Q: The target is an HTH LysR-type domain-containing protein from Lachnospiraceae, possibly just one domain of it: MKYDDMEVKISIRIFKGEKAFGPGIAELLENIDRDGSLHKAAKSMNIAYSKAWKILKESEKALGFELVLGKRGGVSGGGSLLSDEGREILLKYREFEKRVKYETEKIFNDIF

The starting design is a 67-residue minibinder: GPDGLFFEFLRGVDVDDMDPEAFDELYEEFEERAEELEANSSLSEEELRAEIKEIFVELMRKYFGLD

Computed backbone of the complex, before any changes:
């Protein structure tokens, strides 16, 4: 009918004074966790390294804790990994996002 | 590879508004020089890290005037 084939999409940004966490940093952290490297994560997202660094730096500044740490190892073994705090907030954000999206879809289908 | 060292070294630098093109060029030059040094060197891991740190400092000075 008039509203058939419509779908709702939302984007959730969490603020702690400044923007602290949202879709961009969440994806970046997931890619760092997968790839072990900020540079490789940036490439997989088709963004400049400097942009990835800025996204990370701004989120860490707003939150007041580090999300990503340097991975210790030799020259050939170094990289990046999520801090414990970074992994925790990422998991909480994705769970929150999942629950909000579910309810949003229910509300959308009820109204439209 | 050298990207882990780059990340570690970059955390020690306060650069507010980096030109994306210059920064990406810096990284590519860093990666190339660090890999070449590693491939052509018999240095210990600690010595190699120190030399790669010098490359980082040199490139930050070249592209952004930083130490």
């Amino acid at each position: 009918m008039k509203y058939d084939d419509m779908e709702v999409k939302i984007s959730i940004r969490i603020f702690k004074g400044e923007k602290a966490f949202g879709p961009g940093i969440a994806e970046l952290l997931e890619n760092i966790d997968r790839d072990g490297s900020l540079h490789k994560a940036a490439k997989s997202m088709n963004i400049a390294y400097s942009k990835a660094w800025k996204i990370l730096k701004e989120s860490e500044k707003a939150l007041g804790f580090e999300l990503v740490l340097g991975k210790r190892g030799g020259v050939s073994g170094g990289g990046s990994l999520l801090s414990d705090e970074g992994r925790e907030i990422l998991l909480k954000y994705r769970e929150f996002e999942k629950r909000v999206k579910y309810e949003t879809e229910k509300i959308f289908n009820d109204i439209f | 590879g050298p990207d882990g060292l780059f990340f570690e070294f970059l955390r020690g630098v306060d650069v507010d508004d980096m030109d994306p093109e210059a920064f990406d060029e810096l990284y590519e030059e860093f990666e190339e020089r660090a890999e070449e040094l590693e491939a052509n060197s018999s240095l210990s891991e600690e010595e190699l890290r120190a030399e790669i740190k010098e490359i980082f400092v040199e490139l930050m000075r070249k592209y952004f005037g930083l130490d």

Where do they meet?

A: All structures and outcomes here are computed, and none is measured. The target offers a hydrophobic and aromatic patch around L38, Y49, W53 and V68, bordered by H39, S50 and the acidic E60 and E66. Its V75 sits in a glycine-rich loop. The binder lays helix 1 across the patch, with helices 2 and 3 reaching the edges. Each step mutates the template, the best binder so far.

Q: What does F6Y do?

A: Predicted affinity falls. The binder's F6, in helix 1, rests against target Y49, and with tyrosine there the complex cannot be placed reliably. The added hydroxyl may be hard to accommodate in this aromatic contact.

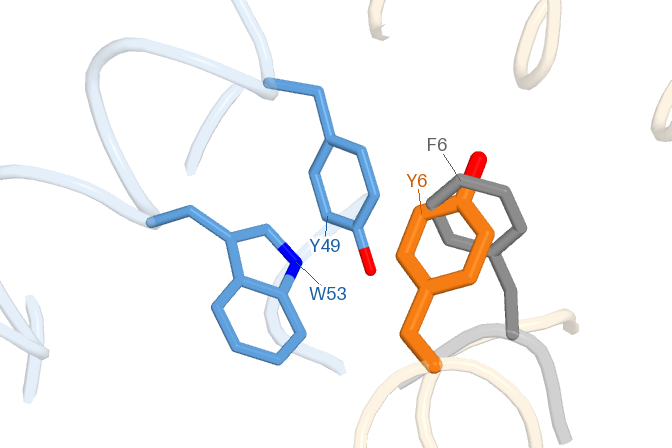
F6Y beside target Y49 and W53, with the old side chain in gray, the new one in orange and target residues in blue. Dashes in these pictures mark polar contacts in a single prediction; the description keeps to bonds found in a majority of the models.

Q: And D3S/E38D/E45K?

A: Computed binding goes down. In the template, D3 hydrogen-bonds to target S37, E38 touches target V75, and E45 hydrogen-bonds to the backbone of that same loop. The variant's placement is uncertain, so no single mutation can be blamed.

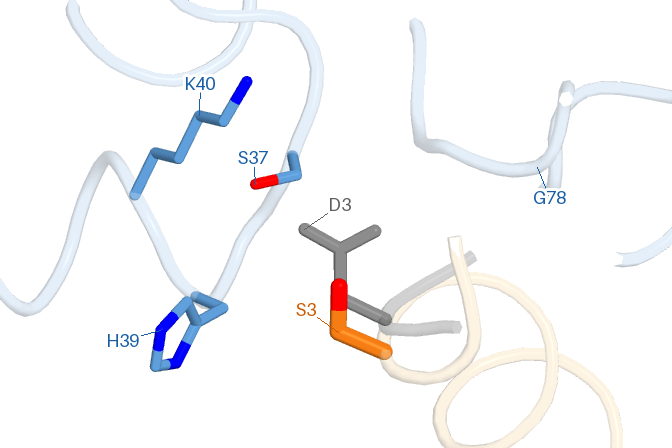
D3S with target S37, H39, K40 and G78.

Q: What about E38V?

A: Predicted affinity rises, and this becomes the template. Both side chains, in helix 2, touch target V75, but valine probably suits that nonpolar neighbor better than a carboxylate does. Elsewhere, binder F23 reaches target W53 and binder D24 meets target S50.

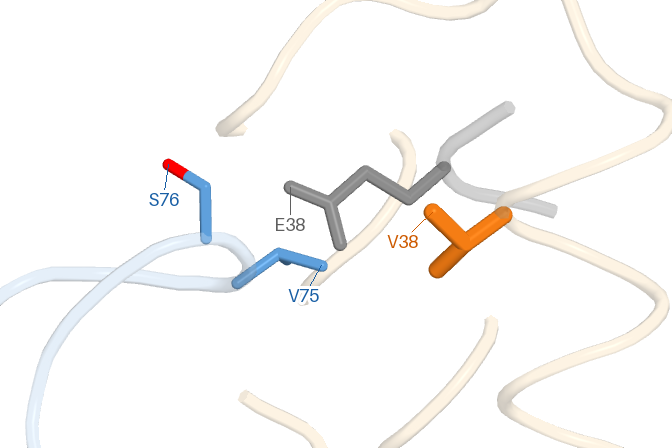
E38V with target V75 and S76.

Q: How does Y27F/E31M/R49Y fare?

A: It comes out ahead in the prediction, and all three mutations carry forward. F27 gives up a hydrogen bond to target H39 but still lies against H39 and the target's Y49. M31, like the glutamate, only grazes H39. In helix 3, binder R49 sits near target R72, whereas the new tyrosine brushes target V75. Relieving that charge repulsion may help, though its share is not isolated.

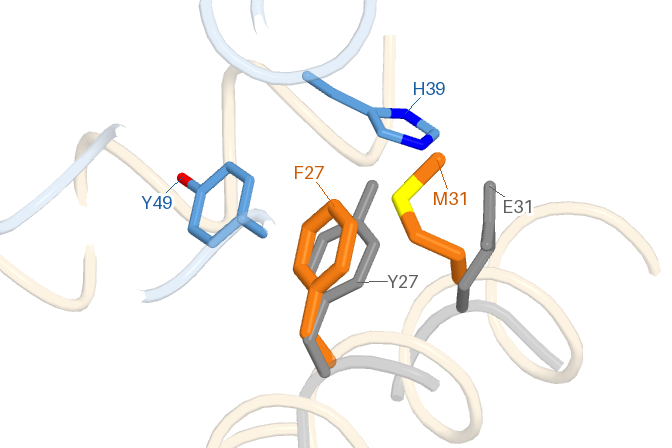
Y27F and E31M with target H39 and Y49.

Q: What happens with L10I/F27L/Y49W?

A: Predicted affinity holds steady, so the template stays. I10 keeps the contact with target W53, L27 keeps those with target H39 and Y49, and W49 leans more fully on target V75. These positions seem to tolerate some exchange of hydrophobic shapes.

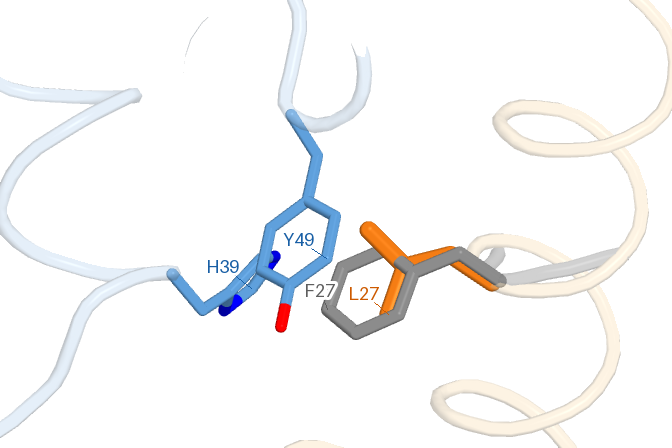
F27L with target H39 and Y49.

Q: And G1T/V15L?

A: The predicted effect is neutral. The binder's G1 makes a backbone hydrogen bond to target G77, and T1 extends that pairing to G74 and V75. Meanwhile L15, in a binder loop, touches target W53 less than valine does. The changes may offset each other, or both may matter little.

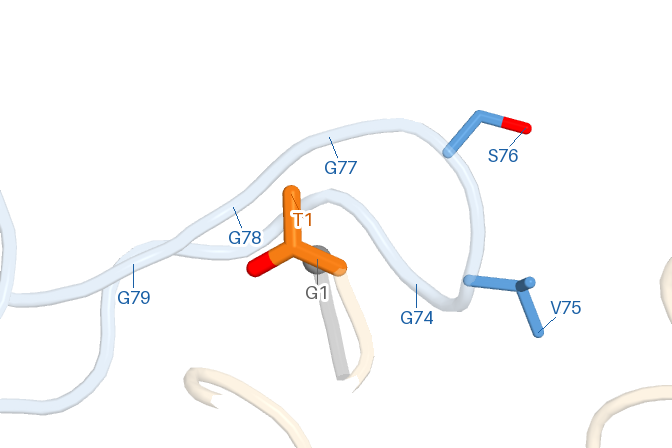
G1T with the target loop from G74 to G79.

Q: What does G1S/P20D/F27Y give?

A: Computed binding is about the same. S1 also extends the backbone pairing with the target loop, D20 skims target S50 as proline does, and Y27 restores the hydrogen bond to target H39. The extra hydrogen bonds bring no net gain, perhaps because water serves these groups equally well.

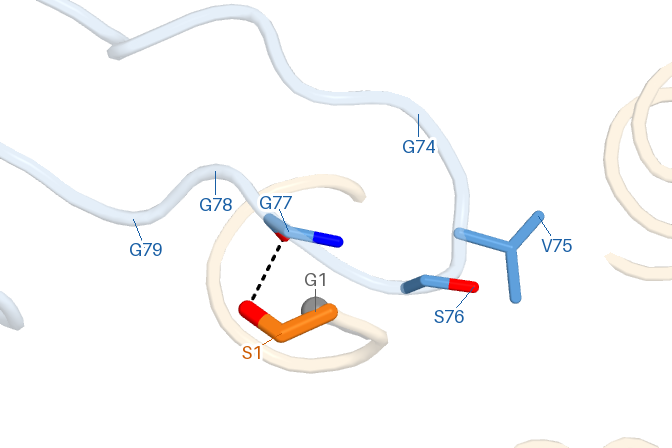
G1S with the target loop from G74 to G79.

Q: What about D3T?

A: Predicted affinity drops sharply. Threonine keeps aspartate's contact with target H39 but loses the hydrogen bond to target S37. That bond probably anchors the start of helix 1, and the branched side chain may be poorly oriented to make it.

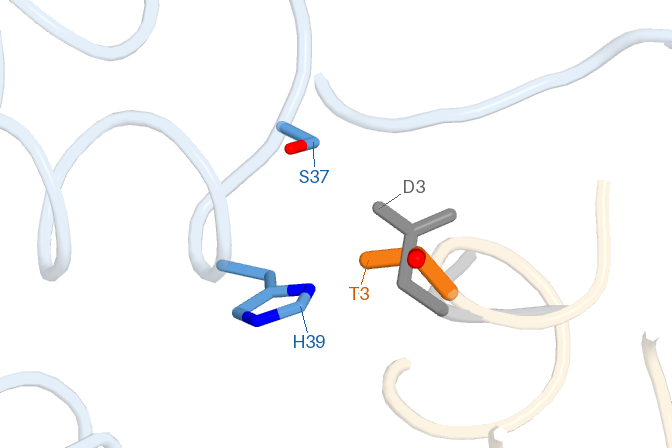
D3T with target S37 and H39.

Q: How does F7I/F27V do?

A: Predicted affinity increases, making this the template. I7 retains target L38, W53 and V68 while giving up L56 and G70. V27 stays on target Y49 and leaves H39. Smaller side chains may let the binder settle differently, since its D3 now lies against target S37 and its G1 pairs with target G73 and G74. Neither mutation can be credited alone.

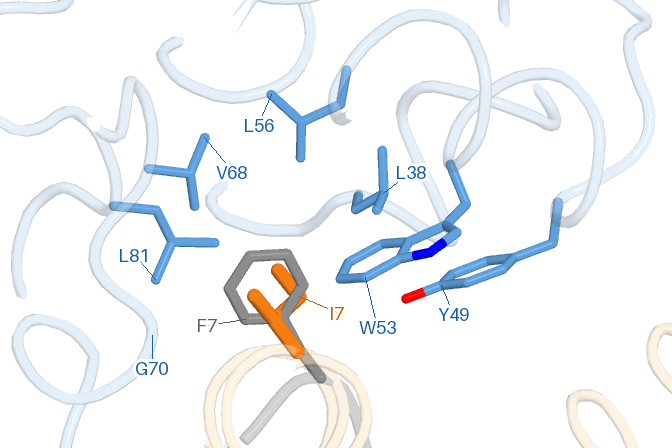
F7I with target L38, Y49, W53, L56, V68, G70 and L81.

Q: And V15I/M31D/L48Q?

A: It comes out far behind in the prediction. Each position keeps its partner on the target: W53 for I15, H39 for D31 and V75 for Q48. Two nonpolar side chains turn polar, however, which could make those contacts costly to shield from water. Binder I7 also loses target V68.

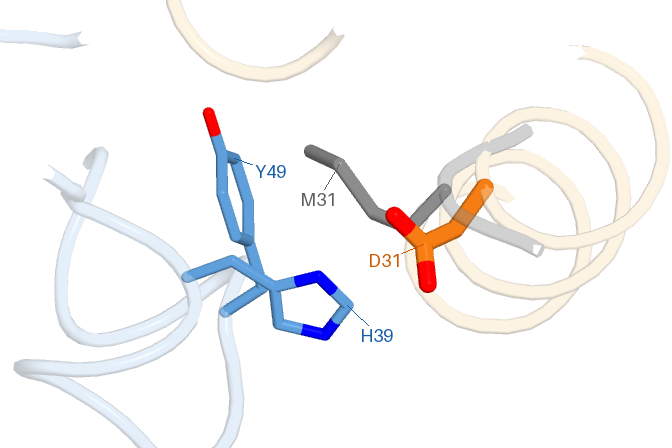
M31D with target H39 and Y49.

Q: What does L5V/E8Y do?

A: Predicted affinity is essentially unchanged. V5 touches target V75 as leucine does, and Y8 spreads from glutamate's partner, target K71, onto G70 and R72. Binder I7 loses target V68, though, and the broader contact at the edge yields no net benefit.

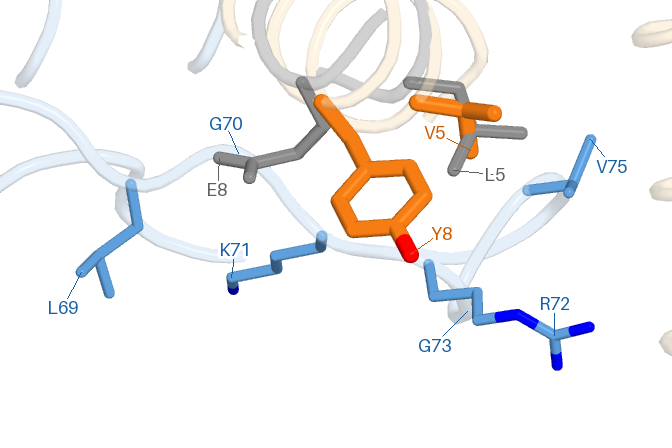
E8Y and L5V with the target stretch from L69 to G73, and V75.

Q: What about D3S/V15T?

A: Computed binding stays level. S3 preserves the hydrogen bonds to target S37 and the L38 backbone, though not to the H39 backbone. T15 replaces a nonpolar contact with a hydrogen bond to target W53. Set beside D3T, this suggests that position 3 needs the bond to S37 more than it needs a charge.

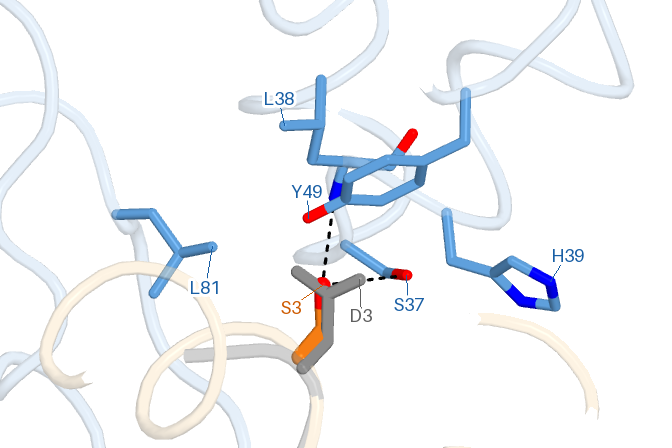
D3S with target S37, L38, H39, Y49 and L81.

Q: How does E8N/R11H/F23N fare?

A: The predicted effect is strongly negative. Binder R11, although near the positive target K57, forms salt bridges with target E60 and E66 and hydrogen-bonds to the V68 backbone. Binder F23 covers target Y49 and S50. Neither H11 nor N23 holds a lasting contact, and N8 leaves target K71 and merely brushes G70. The lost salt bridges and aromatic cover are both plausible causes.

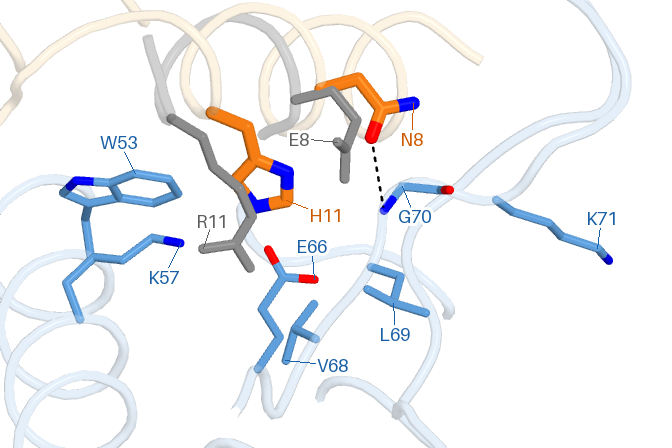
R11H and E8N with target W53, K57, E66 and V68 to K71.

Q: And D24S/E45Y?

A: Predicted affinity decreases steeply. S24 keeps the hydrogen bonds to target S50 but fits less closely than aspartate. Y45 moves off target V75 to touch R72 and G73, hydrogen-bonding to R72, and binder L5 loses V75 too. Uncovering that valine may outweigh the new bonds, but the mutations are not separated.

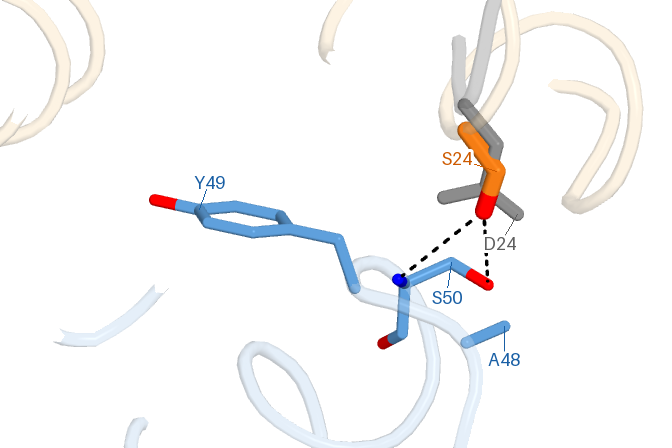
D24S with target A48, Y49 and S50.

Q: What does V15T do alone?

A: The prediction shows no real change. Threonine, about the size of valine, again hydrogen-bonds to target W53, and binder F23 gains contact with that ring. A polar and a nonpolar contact appear to serve about equally here.

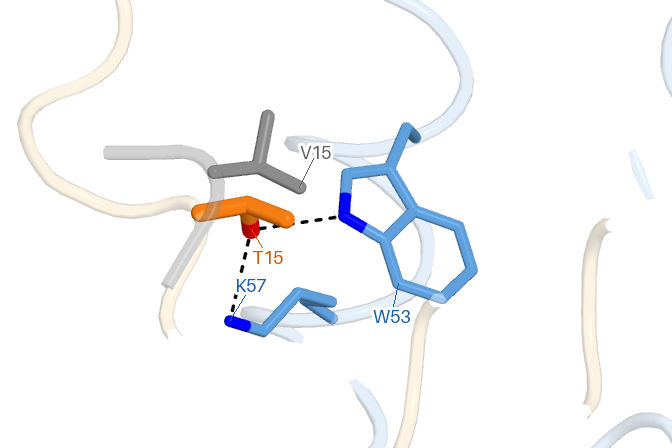
V15T with target W53 and K57.

Q: What about L5D/V27Y?

A: Computed binding goes down a long way. D5 abandons target V75 and only skims R72. Y27 adds target H39 to valine's contact with target Y49, while binder D3 draws back from target S37 and L38. Earlier templates tolerate tyrosine at 27, so the charge replacing leucine is the likelier cause, though crowding remains possible.

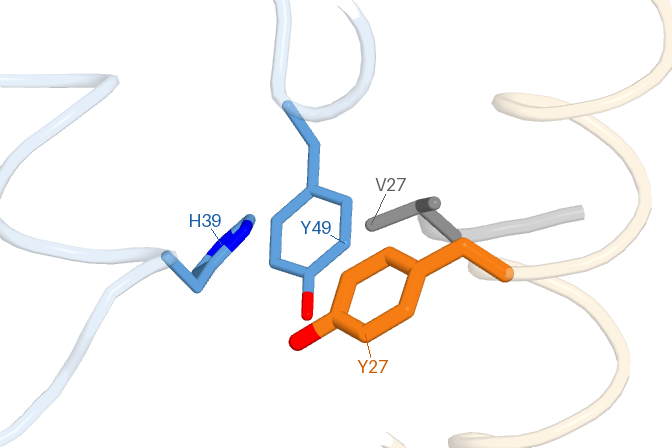
V27Y with target H39 and Y49.

Q: How does R11T/F23Y/L48Y do?

A: It falls well behind in the prediction, with no dependable binding arrangement. Threonine cannot reproduce arginine's salt bridges to target E60 and E66. The tyrosines add a hydroxyl where F23 meets target Y49 and bulk where L48 meets target V75. Any of these could contribute.

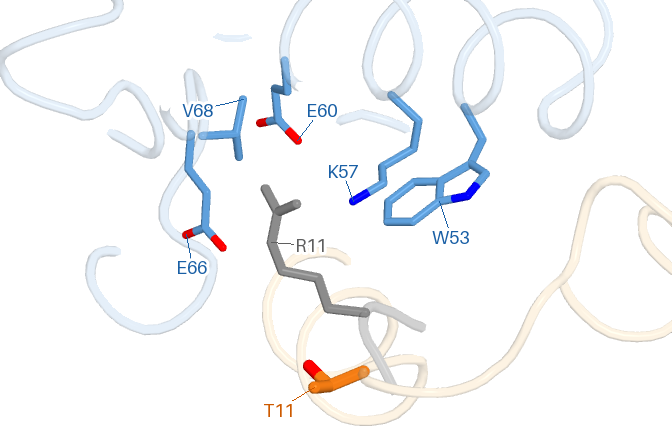
R11T, laid onto the earlier design's pose, with target W53, K57, E60, E66 and V68.

Q: And L5V alone?

A: Predicted affinity stays about where it is, and the template is retained. Valine keeps leucine's contact with target V75 and adds a backbone hydrogen bond to target G70. A smaller nonpolar side chain seems sufficient here.

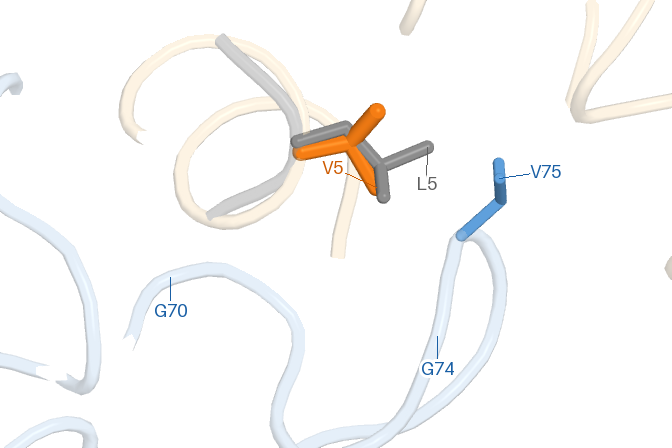
L5V with target G70, G74 and V75.

Q: Which design is best overall?

A: The one carrying F7I/Y27V/E31M/E38V/R49Y. Its predicted affinity is far above that of the start, and its interface is modelled with confidence.

Its sequence is: GPDGLFIEFLRGVDVDDMDPEAFDELVEEFMERAEELVANSSLSEEELYAEIKEIFVELMRKYFGLD

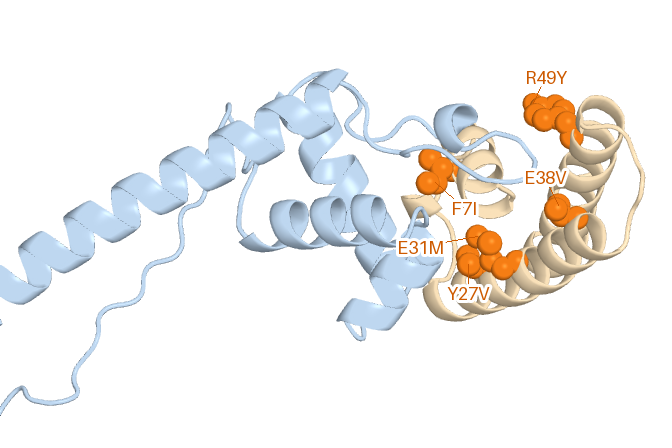
The whole final complex, with the target in pale blue, the binder in pale orange and side chains that differ from the start as orange spheres.

Q: What does this target want from a binder?

A: The predictions favor nonpolar cover for the target's L38, Y49, W53 and V68, supplied by binder F6, I7, L10, F23 and V27. They also favor nonpolar or aromatic residues around target V75, at binder positions 5, 48 and 49, and valine over glutamate at nearby 38.

Polar contacts frame that core. Binder position 3 does best with a side chain that bonds to target S37, as aspartate or serine can. The best design also has R11 for target E60 and E66, D24 for target S50, and E28 for target H39 and K43. Binder positions 1 and 15 are forgiving.

The predictions argue against tyrosine at binder position 6 and threonine at 3. With less certainty, since the mutations come in groups, they disfavor polar replacements at 5, 23, 31 and 48, and giving up R11 or E45. Extra contacts at the rim do not by themselves raise predicted affinity.